Substitutions in a nanobody directed at a Bacteroidales nucleotidyl transferase domain protein

The target was a polymerase nucleotidyl transferase domain-containing protein from Bacteroidales, or possibly one domain of it. Its site was largely helical, comprising a stretch near the N-terminus and two segments further along the chain. All structures and outcomes below were computed by a structure prediction model, and real binding may differ.

Target sequence: MDIHELARQNQQSAWKVLEDTCIIEAWERIGATVHLVGSLRTGLLAKSRDIDIHIYTDRLDVGESFSVIRELAERLPLQEIQYRNLIHTEEECMEWHALYKDREQNTWKFDMIHIRKGSRYDGVVEKVTAAIAERLTPEIRKTILQIKFDVPDGVTIPGIEIYHAVFTGGVRTYKELEEWRKTNQLADSLGWLP

Starting nanobody sequence: EVQLLESGGGLVQPGGSLRLSCAASGRILRIYAMAWFRQAPGKERELVSEIMPLDTKIYADSVKGRFTISRDNSKNTLYLQMNSLKPEDTAVYYCNAGLMLDDKPQSYWGQGTLVTVSS

Co-folded model of the target and the binder:
Amino acid sequence: MDIHELARQNQQSAWKVLEDTCIIEAWERIGATVHLVGSLRTGLLAKSRDIDIHIYTDRLDVGESFSVIRELAERLPLQEIQYRNLIHTEEECMEWHALYKDREQNTWKFDMIHIRKGSRYDGVVEKVTAAIAERLTPEIRKTILQIKFDVPDGVTIPGIEIYHAVFTGGVRTYKELEEWRKTNQLADSLGWLP
Amino acid sequence: EVQLLESGGGLVQPGGSLRLSCAASGRILRIYAMAWFRQAPGKERELVSEIMPLDTKIYADSVKGRFTISRDNSKNTLYLQMNSLKPEDTAVYYCNAGLMLDDKPQSYWGQGTLVTVSS
Repeated sequence: MDIHELARQNQQSAWKVLEDTCIIEAWERIGATVHLVGSLRTGLLAKSRDIDIHIYTDRLDVGESFSVIRELAERLPLQEIQYRNLIHTEEECMEWHALYKDREQNTWKFDMIHIRKGSRYDGVVEKVTAAIAERLTPEIRKTILQIKFDVPDGVTIPGIEIYHAVFTGGVRTYKELEEWRKTNQLADSLGWLP
Repeated sequence: EVQLLESGGGLVQPGGSLRLSCAASGRILRIYAMAWFRQAPGKERELVSEIMPLDTKIYADSVKGRFTISRDNSKNTLYLQMNSLKPEDTAVYYCNAGLMLDDKPQSYWGQGTLVTVSS
């Protein structure tokens, strides 16, 4: 089975998991605006089981954020939940990382970032996501997916670094990505506007 | 028992237009992605356009600006509006759908519809 079909199958599973869990609706019930971001949103999810969600409210209330997570933990088979309080940092957010076991016994990671509306990073990832999606072609998508499949087990390379290398650096293979990373720092990719 | 049926192919002069349709029928629970592929004689099948959730669309460079993909979820039907057709667009066009059946991802293909662009 080619890597395009493997990635497509994983993406279909991810969408069903997102729909079945009703995680977006749980956040919307507290009045939040919720955006799917990252690789699933752009169709660039390859082999990982990660779903990235940004949640926006006018104010960051710890108790309110915990109330959503409590509902999810009571309703869903969550194996692990991690919390980071970044409210009093420039990021002005709370991070929730949850491990969900689906009906096929696969583990999905939900990265839920609860962000203050109007904060420094409000809408930044969404803008980058949209710009990437606008520039995609079937050929570029296949290239990115192939690179992601070729990343060795145990090696973590952020998706944004791969996209930056492909769109700006002309990188087309994992071997070329390794070379590109020797002279290009992650920080340049994190600040990259596509 | 999921079936995809393409229609709308035919012979057209360069510069002309055609609208392809793909009707999905059978036991269908949820369709997540639909796509048009094409295959010219002696060439490999290539993706022409795909529509993904949240109305996310992708187009091959060779058709961008000339072709428009859309779908009608109430009828489970995919469309491809093809304008400014060129002889290079001559191919059999195939509909493809990615869906979930019994919590498992499935992919289905239509039998194809021939598009010929010739003067």

Numbering is sequential along each chain and follows no antibody scheme. Initially, the binder's CDR1 met target Gln12, Trp15, Lys16 and Glu19. CDR2 covered target Trp15, Arg41 and Leu136 to Pro138, and paired with Arg8 and Arg141, while CDR3 ran from target Arg8 to Lys16 and reached Arg103. Each variant was made from, and compared with, the best design so far, termed the parent. All substitutions were in the binder.

(1) Provided Thr56His and Ser107Arg were present, the binder's predicted hold loosened greatly. Thr56 in CDR2 had hydrogen-bonded to target Arg41, and Ser107 in CDR3 had grazed target Glu5 and Arg8. The variant could not be placed reliably; histidine may have been too bulky to replace the hydroxyl.

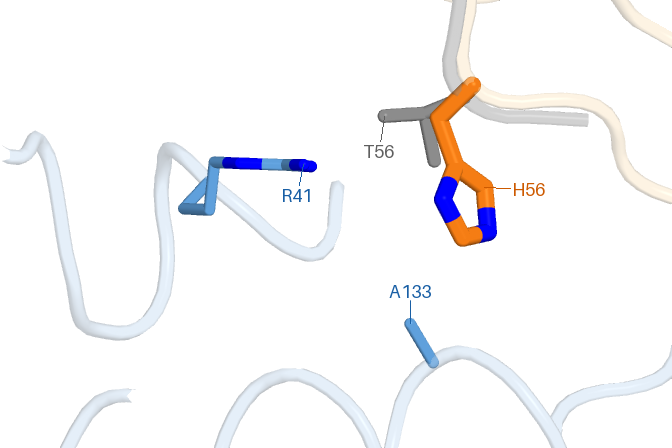
Thr56His near target Arg41 and Ala133, overlaid on the parent's pose, with the old side chain gray, the new one orange and target residues blue. Only one of the repeated predictions is pictured each time, with dashes for its possible hydrogen bonds; the text goes by what most predictions agree on, which may be fewer bonds.

(2) Leu54Glu with Thr56Asn seemed to hurt predicted binding severely. Leu54 had rested against target Trp15 and Arg41, beside the Thr56 hydrogen bond. No dependable pose emerged, but a carboxylate would plausibly suit the tryptophan ring less than leucine did.

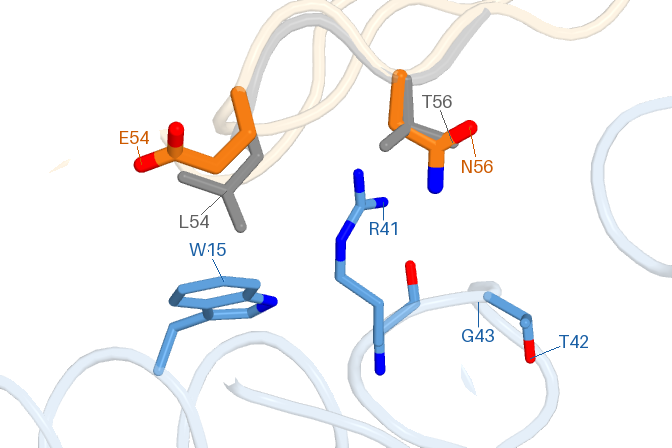
Leu54Glu and Thr56Asn near target Trp15 and Arg41, overlaid on the parent's pose.

(3) The Ala33Trp and Tyr59Asn substitutions sharply reduced predicted affinity. Ala33 in CDR1 had only brushed target Arg8, as Tyr59 in CDR2 had target Thr137 and Pro138. The new pose was uncertain, and tryptophan may have crowded the space beside Arg8.

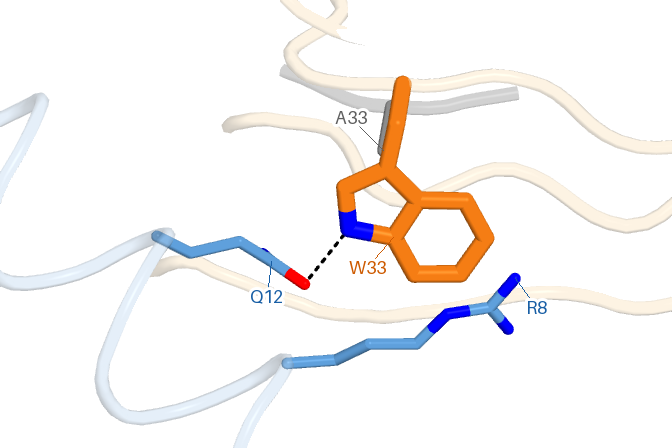
Ala33Trp with target Arg8 and Gln12.

(4) With Ile58Glu and Asp103Trp, the binder was predicted to hold the target much less firmly. Ile58 had nestled against target Leu136, Thr137, Pro138 and Arg141, and Asp103 had formed salt bridges with target Lys16 and Arg103. No trustworthy pose remained, perhaps because both a nonpolar contact and charge pairing had been removed.

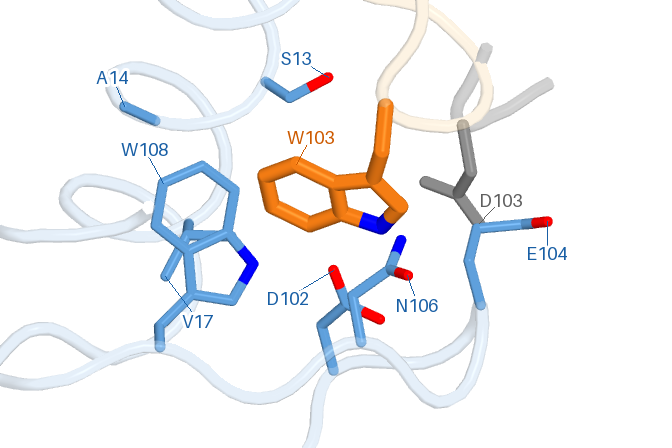
Asp103Trp near target Ser13, Val17 and Trp108, overlaid on the parent's pose.

(5) The predicted affinity conferred by Tyr32Thr and Gln106Asn exceeded that of the parent. Tyr32 had spanned target Gln12, Trp15, Lys16 and Glu19, hydrogen-bonding to the last, whereas threonine met only Gln12. Asn106 made a backbone hydrogen bond to target Gln12, which glutamine had merely skimmed. Binder Asp103 also settled against target Lys16 and away from the like-charged Asp20. These gains may have outweighed the lost ring, and the variant became the parent.

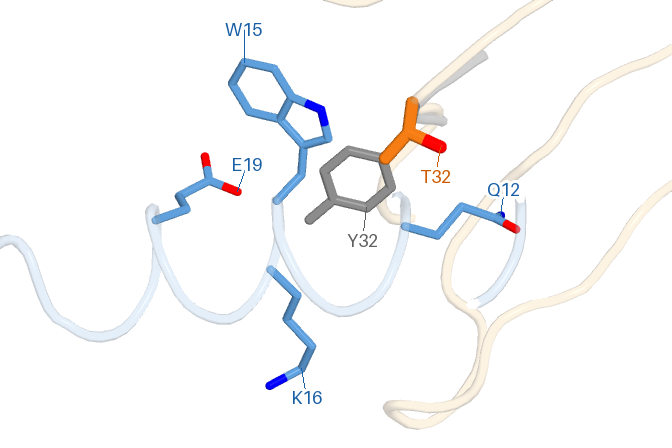
Tyr32Thr with target Gln12, Trp15, Lys16 and Glu19.

(6) Following Leu29Ser, Thr32Tyr, Ala33Pro and Asp55Asn, the modelled complex was far less stable. Positions 29 and 55 stayed clear of the target, the restored tyrosine reached only target Gln12, and Pro33 made slight contact. Binder Arg30 lost its salt bridges to target Glu19 and Asp20, and Leu99 its backbone hydrogen bond to Gln12. Proline may have distorted CDR1.

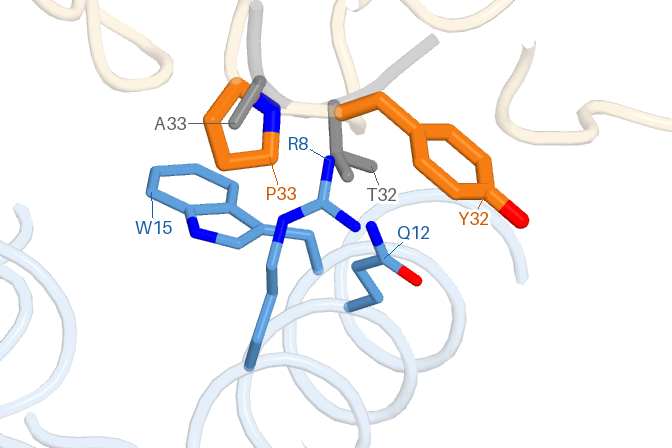
Thr32Tyr and Ala33Pro with target Arg8, Gln12 and Trp15.

(7) When Leu54Ile, Lys57Met, Gly98Met and Ser107Tyr were present, the predicted hold slackened greatly. Leu54 had fitted among target Trp15, Leu36 and Arg41, while the other positions were peripheral. The variant had no reliable placement; larger side chains at 98 and 107, near target Arg8, may have obstructed CDR3.

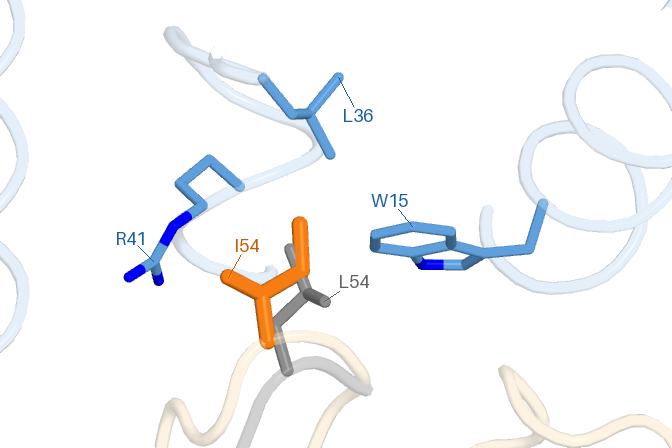
Leu54Ile with target Trp15, Leu36 and Arg41.

(8) Leu29Ser with Met100Arg seemed to matter little for predicted binding. Ser29 remained off the interface. Arg100 in CDR3 kept methionine's contacts with target Gln12 and Lys16, adding a hydrogen bond to Ser13 and a salt bridge to Glu104. Losses elsewhere, including the bridge from binder Arg30 to target Asp20, may have offset these gains. The parent was retained.

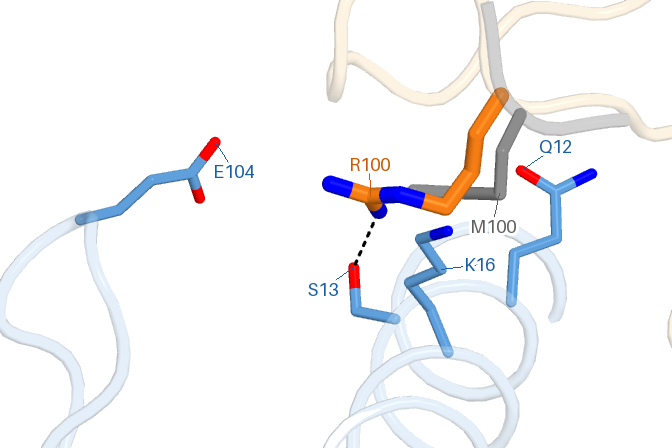
Met100Arg with target Gln12, Ser13, Lys16 and Glu104.

(9) The Ala33Glu, Leu54Trp, Ile58Leu and Met100Gly substitutions greatly lowered predicted affinity. Glu33 paired with target Arg8, Trp54 additionally reached target Leu18, and Leu58 kept isoleucine's partners. However, Gly100 abandoned target Gln12 and Lys16, and binder Thr56 lost its hydrogen bond to target Arg41. Such losses apparently counted for more than the additions.

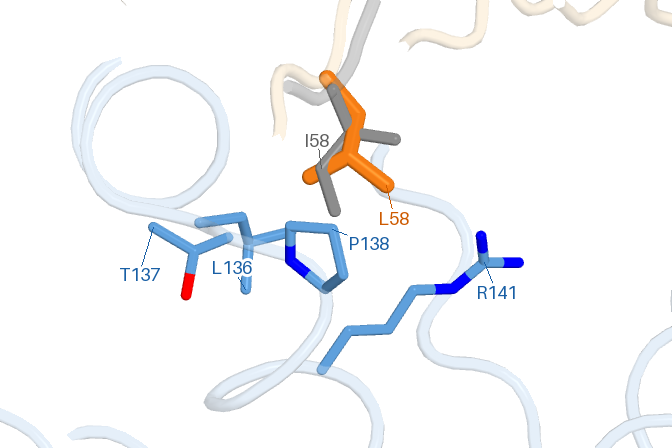
Ile58Leu with target Leu136, Thr137, Pro138 and Arg141.

(10) With Ile58Asp, Ala97Gly, Asp103Asn and Ser107Glu, the binder held the target far less firmly in the model. Ala97 and Ser107 had been marginal contacts near target Arg8, and the new pose was unresolved. As in variant 4, an acid at 58 and a neutral residue at 103 probably suited neither the target's Leu136 to Pro138 patch nor its Lys16 and Arg103.

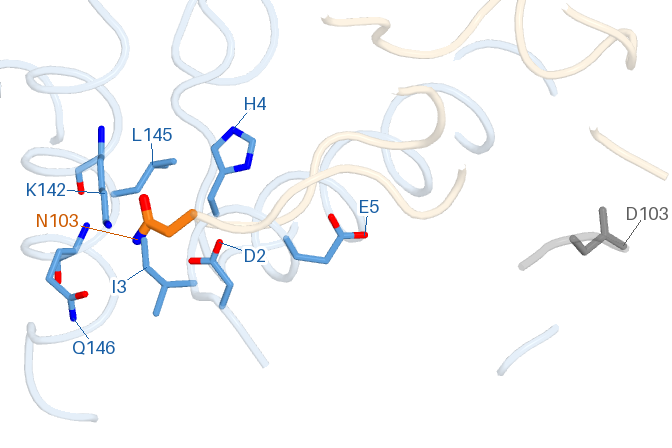
Asp103Asn near target His4, Glu5 and Lys142, overlaid on the parent's pose.

(11) The affinity expected from Pro53Ile and Gly98Ser trailed the parent's by a wide margin. Ile53 in CDR2 preserved proline's contact with target Trp15. Ser98 hydrogen-bonded to target Arg8 and leaned on Gln12, both of which glycine had hardly reached. The contacts did not explain the decline.

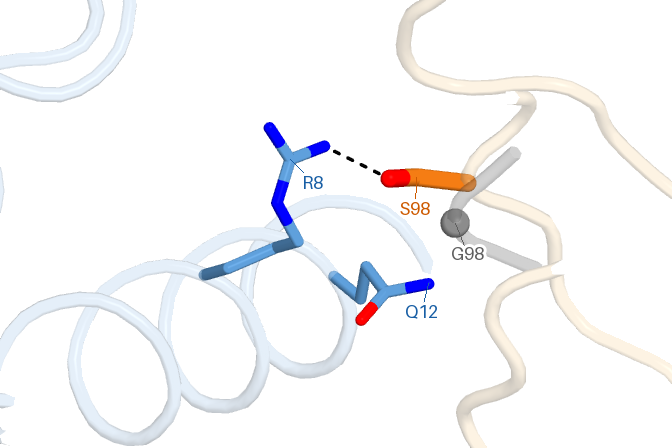
Gly98Ser with target Arg8 and Gln12.

(12) Following Thr32Tyr and Met100Arg, the predicted complex was much less stable. Both original residues had contacted target Gln12, and Met100 also Lys16. The variant could not be positioned with confidence, so the cause remained unclear, particularly as Arg100 had been tolerated in variant 8.

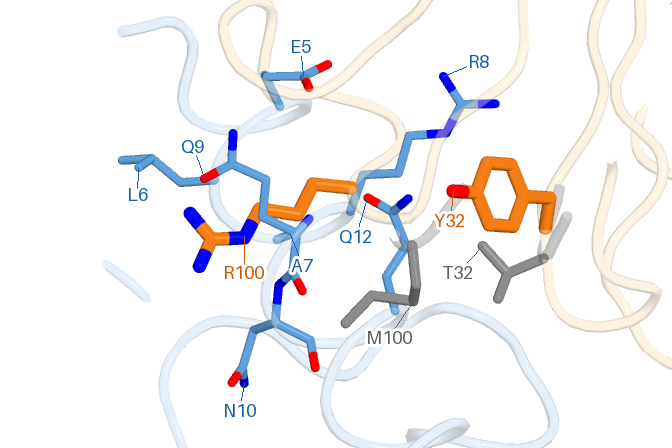
Met100Arg and Thr32Tyr near target Arg8, Gln9 and Gln12, overlaid on the parent's pose.

(13) Once Glu50Asp, Tyr59Phe, Asn96Asp and Ser107Met were present, the predicted hold weakened drastically. Glu50 had bridged target Arg8 and Arg141, and Asn96 had hydrogen-bonded to Arg8; the other positions contributed little contact. No firm pose was obtained. Aspartate at 50 may have been too short to reach both arginines.

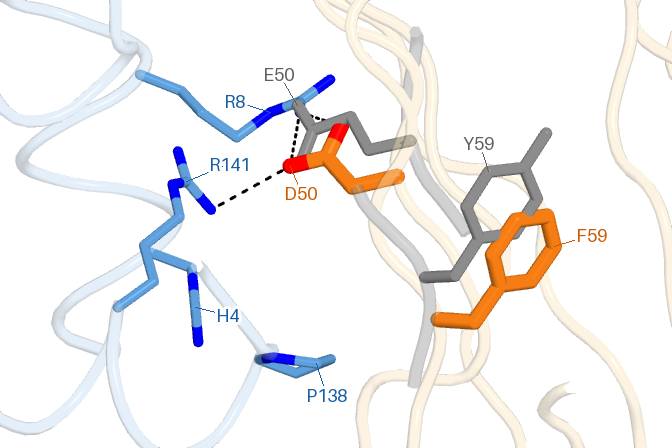
Glu50Asp and Tyr59Phe with target Arg8, Pro138 and Arg141.

(14) Thr32Tyr with Pro105Leu appeared very harmful to predicted binding. Tyr32 extended from target Gln12 to Trp15 and Lys16, but made no hydrogen bond to Glu19. Leu105 in CDR3 kept proline's contact with target Gln12 and lost Gln9. Binder Leu99 and Met100 also released Gln12, suggesting a poorly seated loop.

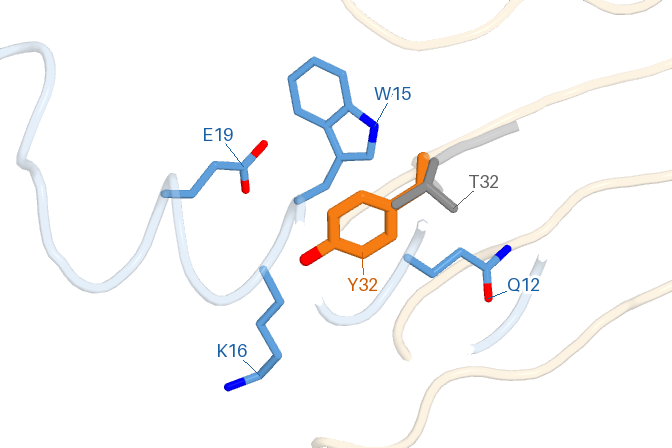
Thr32Tyr with target Gln12, Trp15, Lys16 and Glu19.

(15) The Leu29Ser, Thr32Tyr, Met100Arg and Pro105Leu substitutions enhanced predicted affinity. Tyr32 lay against target Gln12, Trp15 and Glu19 and regained its hydrogen bond to Glu19. Arg100 formed salt bridges with target Glu19 and Asp20, despite the like charge of neighbouring Lys16, and Leu105 covered target Gln12, Ser13 and Lys16. Ser29 made no lasting contact, and binder Asp103 lost its bridge to Lys16. The variant united the substitutions of variants 8 and 14, neither an improvement alone, implying that they depended on one another. It became the parent.

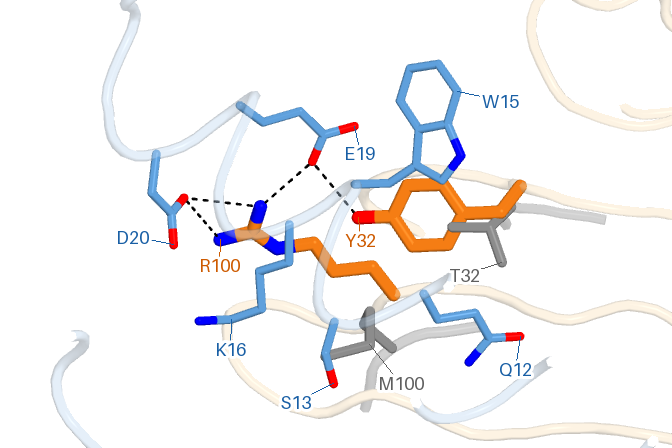
Met100Arg and Thr32Tyr with target Gln12, Trp15, Lys16, Glu19 and Asp20.

(16) With Tyr32Arg and Lys57Tyr, the binder was expected to hold the target much less firmly. Lys57 had only skirted target Ala133, whereas Tyr32 had engaged target Gln12, Trp15 and Glu19. The pose was indeterminate; arginine may have added too much positive charge near target Lys16.

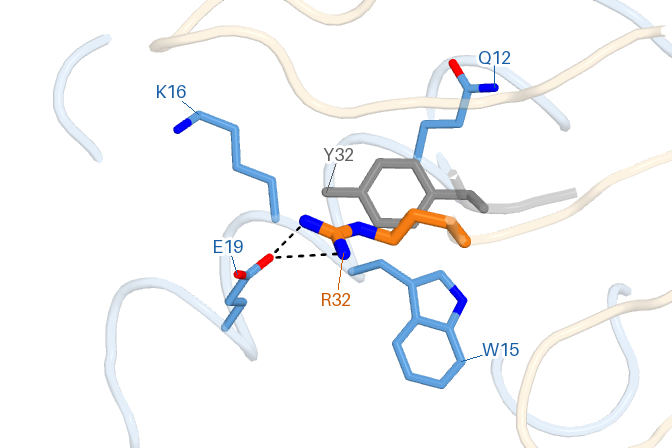
Tyr32Arg with target Gln12, Trp15, Lys16 and Glu19.

(17) The predicted affinity conferred by Pro53Trp and Tyr59Arg fell far below the parent's. Trp53 retained target Trp15 and reached Glu19, while position 59 stayed peripheral. Binder Tyr32, Leu54 and Ile58 lost their close fit to target Glu19, Arg41 and Leu136, respectively, so the larger ring may have displaced its neighbours.

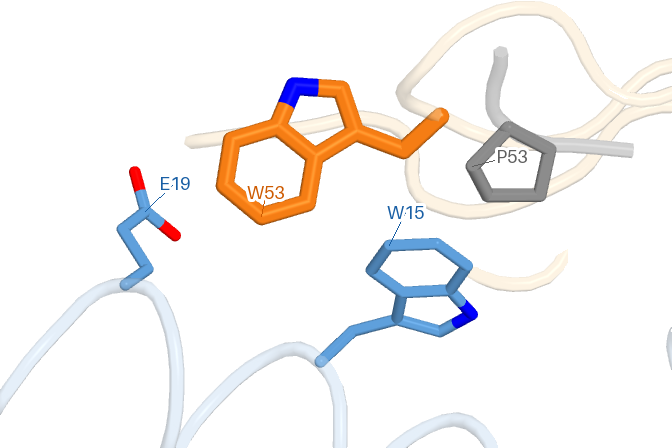
Pro53Trp with target Trp15 and Glu19.

(18) Following Ala33Asp and Leu105Gln, the computed complex was far less stable. Asp33 gained a salt bridge to target Arg8, but binder Glu50 lost its own, suggesting competition. Gln105 gave up leucine's contacts with target Gln12, Ser13 and Lys16, and binder Arg100 lost its bridge to target Asp20.

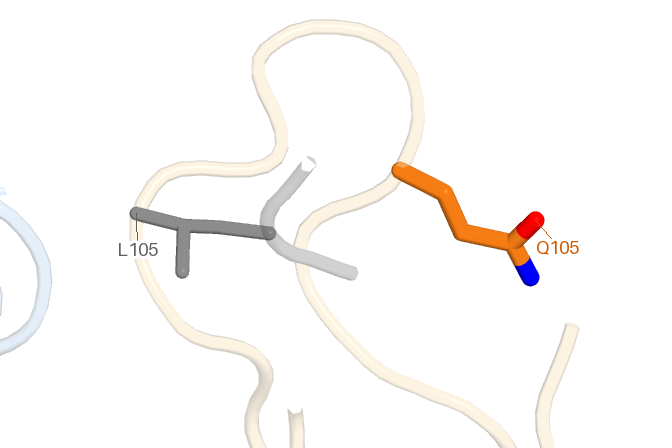
Leu105Gln, with the parent overlaid on the new pose and no target residue close enough to be drawn.

Variant 15 was the best design overall, with a confidently modelled interface and much stronger predicted binding than the start. It carried Leu29Ser, Met100Arg, Pro105Leu and Gln106Asn, with position 32 returned to tyrosine.

Final nanobody sequence: EVQLLESGGGLVQPGGSLRLSCAASGRISRIYAMAWFRQAPGKERELVSEIMPLDTKIYADSVKGRFTISRDNSKNTLYLQMNSLKPEDTAVYYCNAGLRLDDKLNSYWGQGTLVTVSS

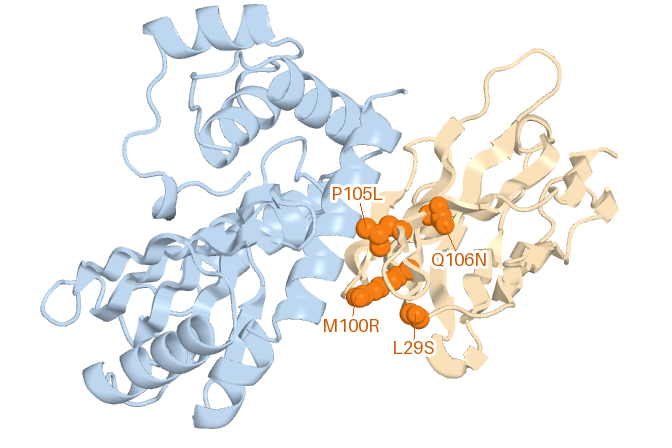
The whole final complex, with the target pale blue, the binder pale orange and side chains differing from the start as orange spheres.

Since no substitution was tested alone, the preferences of individual positions remained inferences. The predictions favored a conserved core: Glu50 between target Arg8 and Arg141, Asn96 bonded to Arg8, and the Thr56 hydroxyl at target Arg41. Nonpolar side chains completed it, with Pro53 and Leu54 against target Trp15, and Ile58 and framework Leu47 and Ala60 around target Pro138.

Along the target's N-terminal helix, the predictions favored Arg30 at Glu19 and Asp103 reaching the target's Arg103 loop. Tyr32, Arg100 facing target Glu19 and Asp20, and nonpolar Leu105 were favored as a set, alongside Ser29 and Asn106; partial combinations gave no gain. The predictions disfavored acids at 54 or 58, loss of the charge at 103, and larger residues at 33, 53, 98 or 107, even where these added a contact.